# Fitting a minibinder to a nematode DUF19 protein

A tyrosine is the only aromatic residue in this binding site on the DUF19 domain-containing protein of Caenorhabditis nigoni. It sits on a helical face where nonpolar side chains mix with aspartates and arginines, next to a strand and a loop. The binder is a helical miniprotein of 87 residues.

Target sequence: MKLLGFPILLILLHVANGSDGKFRKLCLDMFNKERYEVAKEKGWANMNQLEYGERHEKLIQDTFDVYEDRCINRNVTTVLKNLQNMDNIIKIVLNPDSVKKYIGDVGSQKAACAYKKCKETGVETLAIAVDINSLVDPINGSPGSACPNNRQPDVQMLCELKKKKSN

Starting binder: YEETVRRLYDAVVESVRSGEVKQAAIDAVVALFESGLTAAQIVKRFREEMAKRIEEAGGHLSPEEQEFADASEKLAIELLLSYLASQ

Computed backbone of the complex, before any changes:
């Protein structure tokens, strides 16, 4: 119940406003908030800040399209492997109870959300996609204290991508 | 692409039986996407082929046979989506 409540309220507000940009930002903020909490709880120094992944969002939409005529009533977790590069896996999670399992990988870089309501059953689904990088292990320490070279601690002490200095 | 759907079906079924994804299944997935089909169209055709095979076998599935059919469809879907993820 409590885990299901945090995305449903945001979906309803977003649908009422009709803004995809606000939905994407709320989605990303929820991921990064949870990742900070995981990094703090576990003592992990290298938790990346996620950026929104439009490609990840498209993969969720493709998954909805594949299952559309069946109107999924069950929790579904799909693990997508890169058939040409096995080091990078994208997880698509249709089950809100499983979200915490997949949002705490320190090496993740991008995430997305998408919403679908099944016309036949009325079931509302908030799906997430997040990349997993099994080659990156957690480093023990204060959050943000051991970011990769191309990243730096943000205000939440997640490892944010460094901005270009040009201009 | 009707022949390629049949090849995908056969390769997926063999992959489920053996516990290892066969290269023929991956090759069929690539060929179907290269012919211009979407993942949803491929899944629809895969389900139609499965339905034909079930009807040819008498139209009645034991619980074990239903579980196998579900596993075959799941693998086909995972291969299709994994291809898209690799693009």
């Amino acid at each position: 119940m409590k885990l299901l409540g945090f995305p449903i309220l945001l979906i309803l507000l977003h649908v009422a406003n009709g803004s995809d940009g606000k939905f994407r930002k709320l989605c990303l903020d929820m991921f990064n908030k949870e990742r900070y909490e995981v990094a703090k709880e576990k003592g992990w120094a290298n938790m990346n800040q996620l950026e929104y992944g439009e490609r990840h969002e498209k993969l969720i939409q493709d998954t909805f399209d594949v299952y559309e005529d069946r109107c999924i009533n069950r929790n579904v977790t799909t693990v997508l492997k890169n058939l040409q590069n096995m080091d990078n896996i994208i997880k698509i999670v249709l089950n809100p109870d499983s979200v915490k399992k997949y949002i705490g990988d320190v090496g993740s870089q991008k995430a997305a959300c998408a919403y679908k309501k099944c016309k036949e059953t009325g079931v509302e689904t908030l799906a997430i996609a997040v990349d997993i990088n099994s080659l990156v292990d957690p480093i023990n320490g204060s959050p943000g204290s051991a970011c990769p070279n191309n990243r730096q601690p943000d205000v939440q002490m997640l490892c944010e991508l460094k901005k270009k200095k040009s201009n | 692409y009707e022949e390629t759907v049949r090849r995908l079906y056969d390769a997926v079924v063999e992959s489920v039986r053996s516990g290892e994804v066969k290269q023929a299944a991956i090759d069929a997935v690539v060929a179907l996407f290269e012919s211009g089909l979407t993942a949803a169209q491929i899944v629809k055709r895969f389900r139609e082929e499965m339905a034909k095979r079930i009807e040819e076998a008498g139209g009645h599935l034991s619980p074990e046979e239903q579980e196998f059919a579900d596993a075959s469809e799941k693998l086909a879907i995972e291969l299709l989506l994994s291809y898209l993820a690799s693009q």

All structures and binding effects here come from computation, not measurement. Each design is built on, and compared with, the best one so far, which I call the reference.

## Where helices 3 and 4 meet the target

The first design combines Ala40 to Glu with Leu81 to Lys. On binder helix 3, Ala40 rests against target Asp65, while Leu81 on helix 4 touches target Asp62, Thr63 and Leu80. Introduced together, these replacements give a predicted affinity that is severely compromised. No reliable bound arrangement emerges. Glutamate may repel Asp65, and lysine may bring charge into a spot that suits a hydrocarbon, but this design cannot separate the two effects.

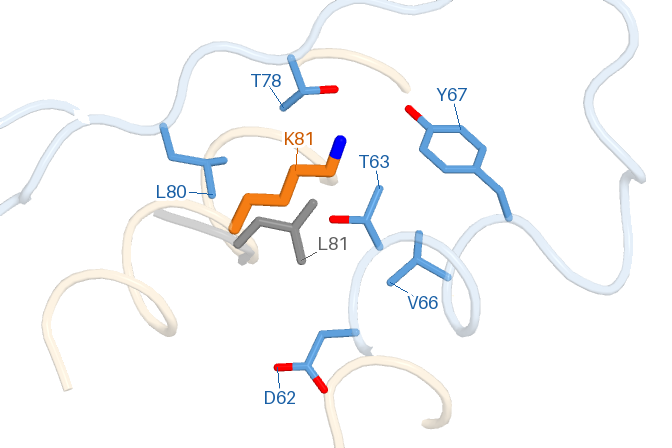
Leu81 to Lys, overlaid on the reference pose, with the old side chain gray, the new one orange, and target residues including Asp62, Thr63 and Leu80 blue. Each close-up shows one of several predicted models, with close polar atoms joined by dashes; only those that persist from model to model count as bonds in the text.

Next comes Tyr83 to Val, on helix 4, where the binder's ring leans on target Leu83. For this replacement, the model expects binding to fall. The new contacts are uncertain, but valine is shorter and less comfortable in a helix, so it probably covers that leucine less well.

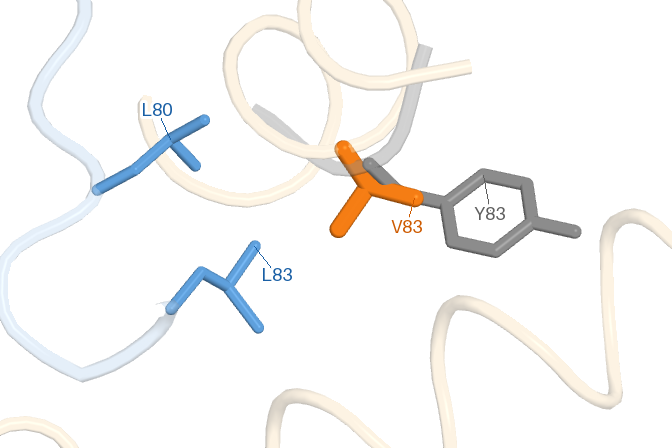
Binder Tyr83 to Val, beside target Leu80 and Leu83.

Another design pairs Tyr83 to Leu with Glu73 to Tyr, changing both the ring beside target Leu83 and a glutamate that forms a salt bridge with target Arg70. Introducing the pair is predicted to lower binding. The model cannot place this binder with confidence. Tyrosine cannot supply the negative charge that complements Arg70, though losing the ring at position 83 could also account for the decline.

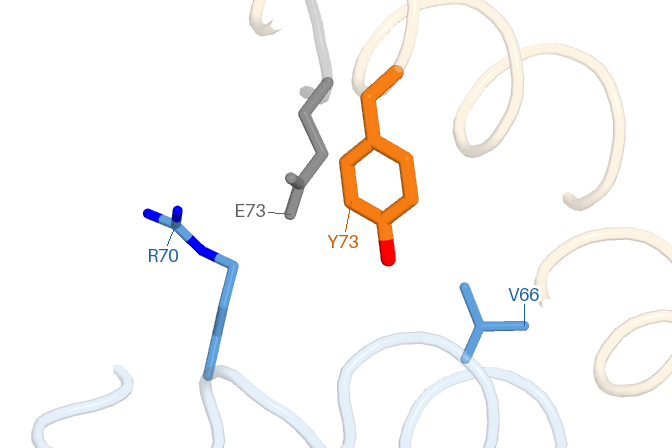
Binder Glu73 to Tyr, with target Val66 and Arg70.

Leu81 to Arg changes only the binder leucine lying against target Asp62, Thr63 and Leu80. What it does to predicted binding is weaken it sharply, leaving no dependable pose. An arginine near Asp62 might look attractive, but partly burying a charge means stripping away water, and that cost probably outweighs any salt bridge.

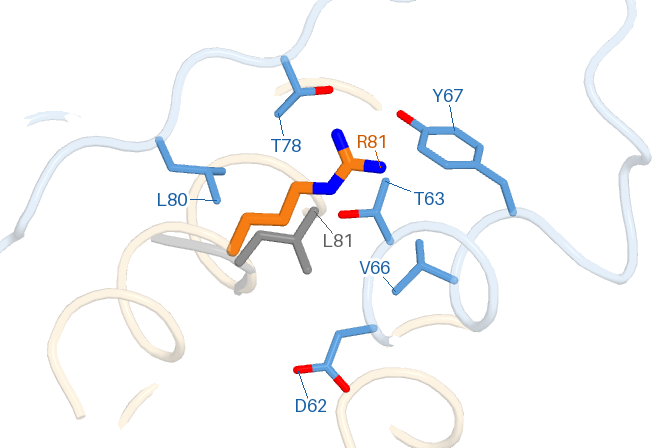
Binder Leu81 to Arg, overlaid on the reference pose near target Asp62, Thr63, Val66 and Leu80.

Ser82 to Tyr replaces a helix 4 serine that hydrogen bonds to the backbone of target Lys81 and nestles against both that residue and target Leu83. The computed result is a large regression from the reference. The complex is no longer well defined. Tyrosine keeps a hydroxyl but carries it much farther out, so it likely loses the hydrogen bond and crowds the target backbone.

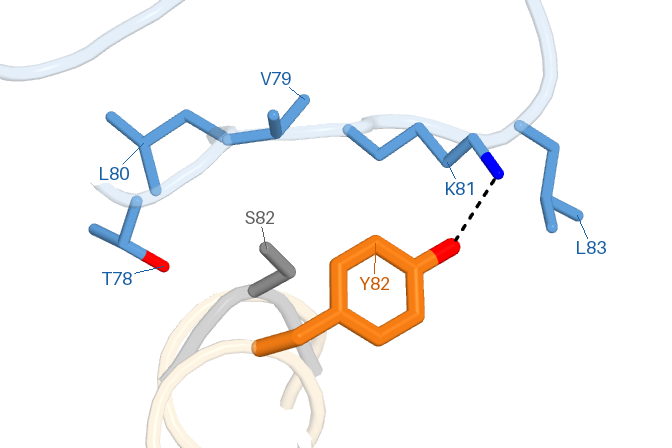
Binder Ser82 to Tyr, alongside target Thr78, Val79, Leu80, Lys81 and Leu83.

## Around and behind the contact face

Lys22 to Ser falls in a binder loop, where the lysine has no lasting contact with the target. Introduced into the binder, it gives an improved predicted affinity, and this design becomes the reference.

The serine makes no regular contact either, but the interface shifts elsewhere. Binder Ile26 now meets target Leu83, binder Lys74 hydrogen bonds to the backbone of target Val76, and binder Glu78 touches target Thr77. In exchange, binder Leu81 and Ala85 lose contact with target Leu80, and binder Ser82 loses its hydrogen bond. The loop may be influencing how the helices settle onto the site.

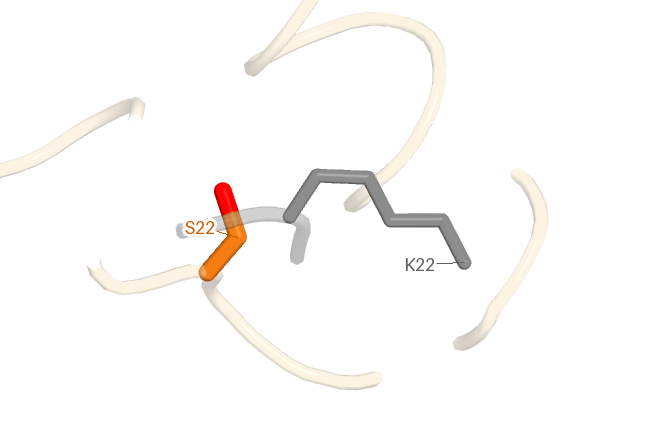
Binder Lys22 to Ser, with no target residue near enough to draw.

Ala28 to Asp alters a helix 2 residue that also stays clear of the target. Here the model expects binding to fall steeply, and it finds no convincing placement. Contacts do not explain this. Aspartate is a much poorer helix former than alanine, so the binder's own fold may suffer.

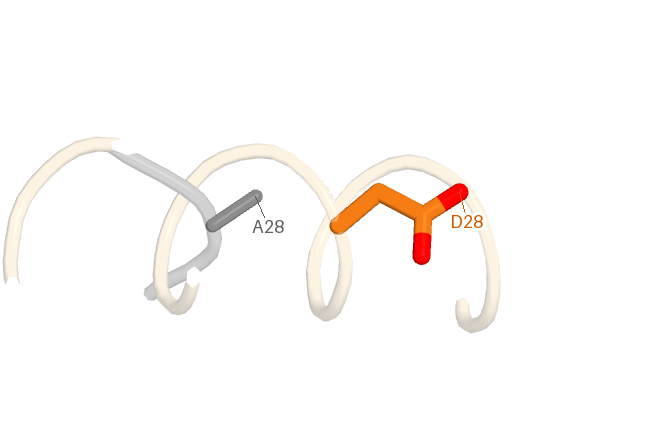
Binder Ala28 to Asp, overlaid on the reference pose, with no target residue in range.

Glu2 to Ser on helix 1 arrives with Asp70 to Glu on helix 4, and neither original residue holds on to the target. Introducing them is expected to raise binding, so both join Ser22 in the reference. The contacts are unchanged and offer no explanation. Serine suits the start of a helix and glutamate suits its body better than aspartate does, so either might steady the fold.

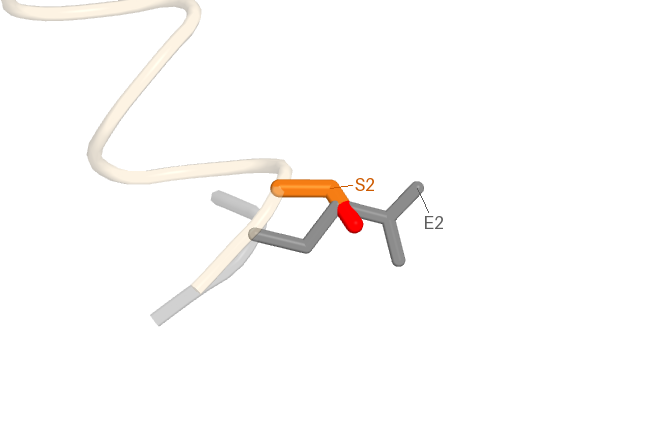
Binder Glu2 to Ser, too far from the target for any of its residues to appear.

## Along the target's helical face

Leu81 to Met replaces a binder leucine that now touches target Asp62, Thr63 and Val79. Its modelled effect is to weaken binding greatly, and no trustworthy complex results. Methionine is nonpolar too, which suggests that this position depends on leucine's compact, branched shape as well as its hydrophobicity.

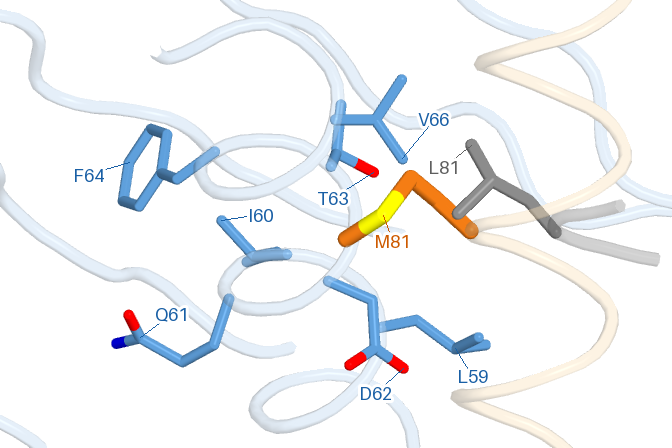
Binder Leu81 to Met, overlaid on the reference pose near target Leu59, Asp62, Thr63 and Val66.

A broader change to helix 4 combines Lys74 to Tyr, Ile77 to Met, Glu78 to Leu and Leu81 to Gln. In the reference, Lys74 hydrogen bonds to the backbone of target Val76, and Ile77 covers target Val66 and Tyr67. Glu78 touches target Thr78 and bonds to its backbone, while Leu81 sits as before. Against the reference, the prediction is a major step back. With the pose unresolved, no single replacement can be blamed, though disturbing both Ile77 and Leu81 plausibly breaks up the helix's nonpolar stripe.

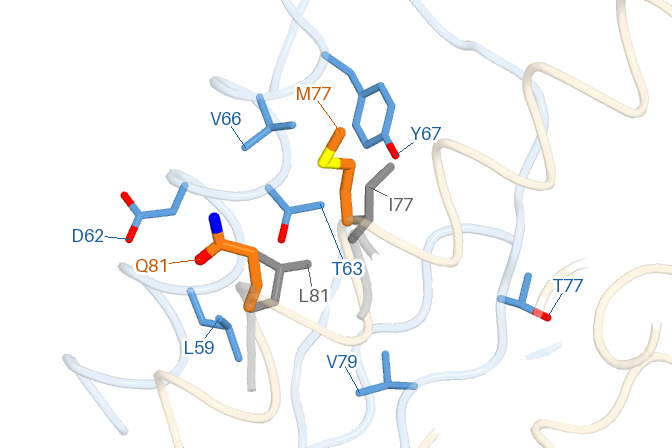
Binder Leu81 to Gln and Ile77 to Met, facing target Asp62, Thr63, Val66, Tyr67 and Val79.

The next design carries Thr4 to Ile, Met50 to Gln, Ile77 to Ala and Leu80 to Ala. Of these binder residues, only Ile77 consistently reaches the target, at Val66 and Tyr67. Together, the replacements give a computed affinity that is badly compromised. The binder's position becomes uncertain. Alanine at 77 is the natural suspect, being too short to cover that patch, but it is not tested alone.

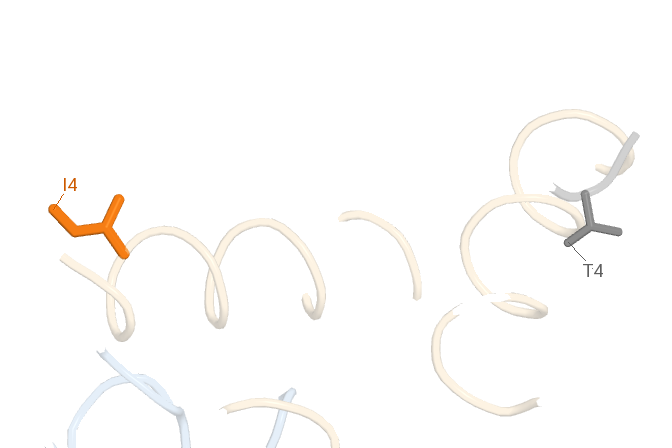
Binder Thr4 to Ile, overlaid on the reference pose, with no target residue close by.

Leu81 to Phe puts a ring where the binder leucine meets target Asp62, Thr63 and Val79. For this replacement, the model expects binding to drop. Phenylalanine keeps those partners and adds target Val66, but binder Leu84 loses target Asp62 and binder Ala85 loses target Leu59. The ring seems to gain its extra contact by propping the next helical turn away from the surface.

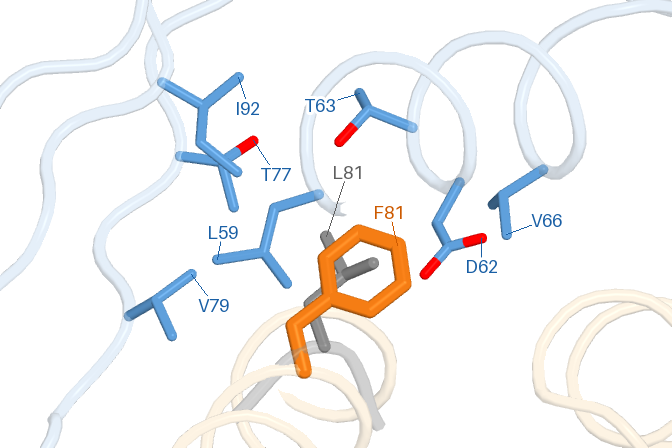
Binder Leu81 to Phe, among target Leu59, Asp62, Thr63, Val66 and Val79.

Ala40 to Asp changes a binder alanine that only grazes target Asp65 and Val66 in this reference. Introducing it is predicted to lower binding drastically, and the model settles on no clear pose. Repulsion from Asp65 is a likely cause, and would also fit the earlier design with glutamate here. Even a light contact can restrict what a position accepts.

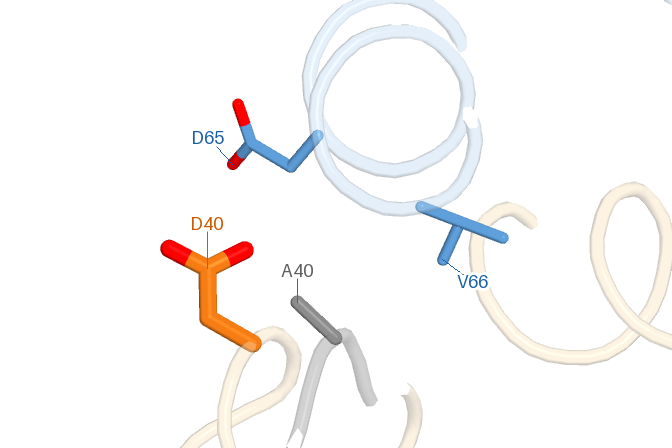
Binder Ala40 to Asp, overlaid on the reference pose beside target Asp65 and Val66.

## The helical bundle and its contact face

Val30 to Thr, Gln41 to Glu, Met50 to Gln and Leu80 to Ala span binder helices 2 to 4, at positions without persistent target contacts. What they do to predicted binding is strengthen it greatly, and all four enter the reference.

None of the new side chains engages the target steadily, so direct contacts do not explain the gain. The set reduces hydrophobic bulk and may adjust how the helices fit together, but credit cannot be divided. Gln50 and Ala80 also appear in the design with Ala77, which points suspicion there toward its other two replacements.

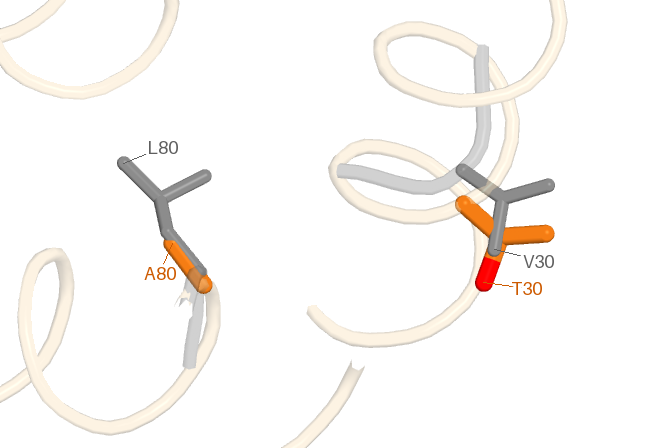
Binder Val30 to Thr and Leu80 to Ala, with no target residue close enough to show.

Ala40 to Arg, Leu81 to Met, Ser82 to Ala and Ser86 to Asp come as a group. Binder Ala40 now rests on target Asp65, and Leu81 on target Asp62, Thr63 and Leu80. Both serines hydrogen bond to the backbone of target Lys81, and Ser86 also to that of target Leu83. The modelled outcome is a large regression from the reference, with no credible docking. Methionine at 81 is already unfavorable alone, and removing the serine hydroxyls probably adds to the cost. Whether position 40 could accept arginine remains open.

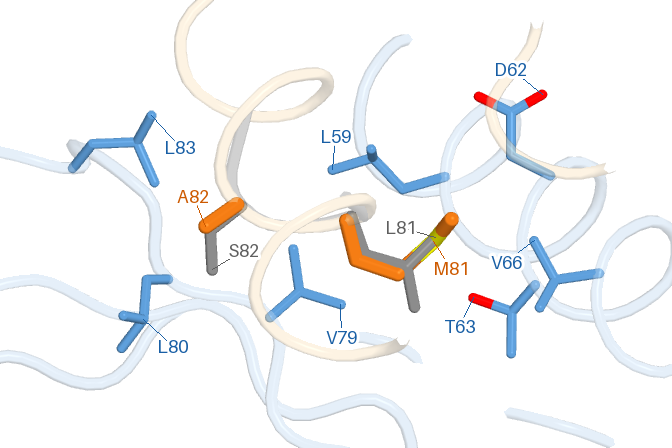
Binder Leu81 to Met and Ser82 to Ala, near target Asp62, Thr63, Leu80 and Leu83.

Arg47 to Lys is paired with Leu81 to Gln. Binder Arg47, on helix 3, forms a salt bridge with target Asp69, bonds to the backbone of target Val66, and lies against target Arg70 despite their like charges. Leu81 has the partners just described. Introduced into the binder, the pair gives a much poorer predicted affinity. The new contacts cannot be read reliably. Lysine keeps the charge but lacks arginine's flat, hydrogen-bonding head, although a polar glutamine at 81 could explain the loss by itself.

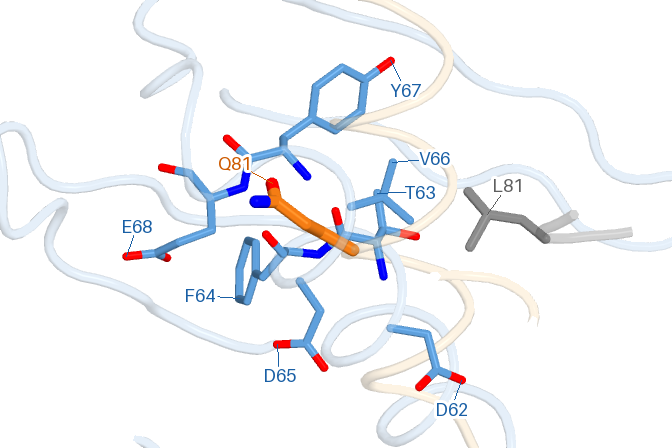
Binder Leu81 to Gln, overlaid on the reference pose near target Asp62, Thr63, Val66 and Tyr67.

## The interface as a whole

The best design carries Glu2 to Ser, Lys22 to Ser, Val30 to Thr, Gln41 to Glu, Met50 to Gln, Asp70 to Glu and Leu80 to Ala. It is predicted to bind far better than the starting binder, through a confidently modelled interface.

Final binder: YSETVRRLYDAVVESVRSGEVSQAAIDAVTALFESGLTAAEIVKRFREEQAKRIEEAGGHLSPEEQEFAEASEKLAIELALSYLASQ

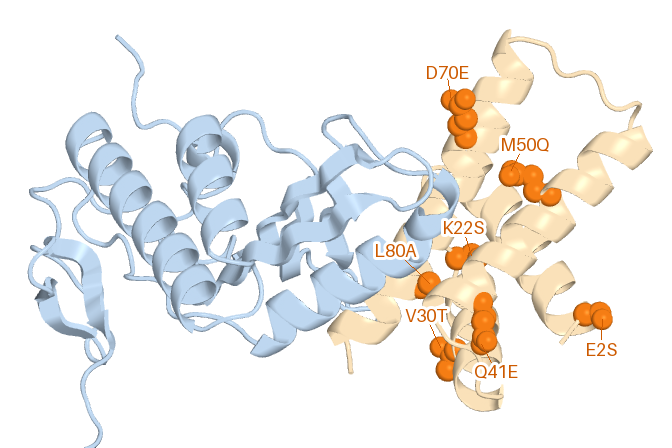
The final complex, with the target pale blue, the binder pale orange, and side chains that differ from the start as orange spheres.

The predictions favor a binder with branched nonpolar side chains along helix 4: Ile77 over target Val66 and Tyr67, and Leu81 against target Asp62, Thr63 and Leu80. Leucine at 81 has the strongest support, since arginine, methionine and phenylalanine each fare worse alone. Near the target's strand and loop, the favored binder has small serines at 82 and 86 to bond with the backbone, and a tyrosine at 83 to cover target Leu83. Binder Arg47 and Glu73 complement target Asp69 and Arg70, although they, like Ile77 and Ser86, are only changed in combinations.

The predictions argue against an acid at binder position 40, bulk at 82, charge at 81 and aspartate at 28. Every predicted gain comes from positions without steady target contacts, so the favored approach is to preserve the contact face and tune the scaffold around it.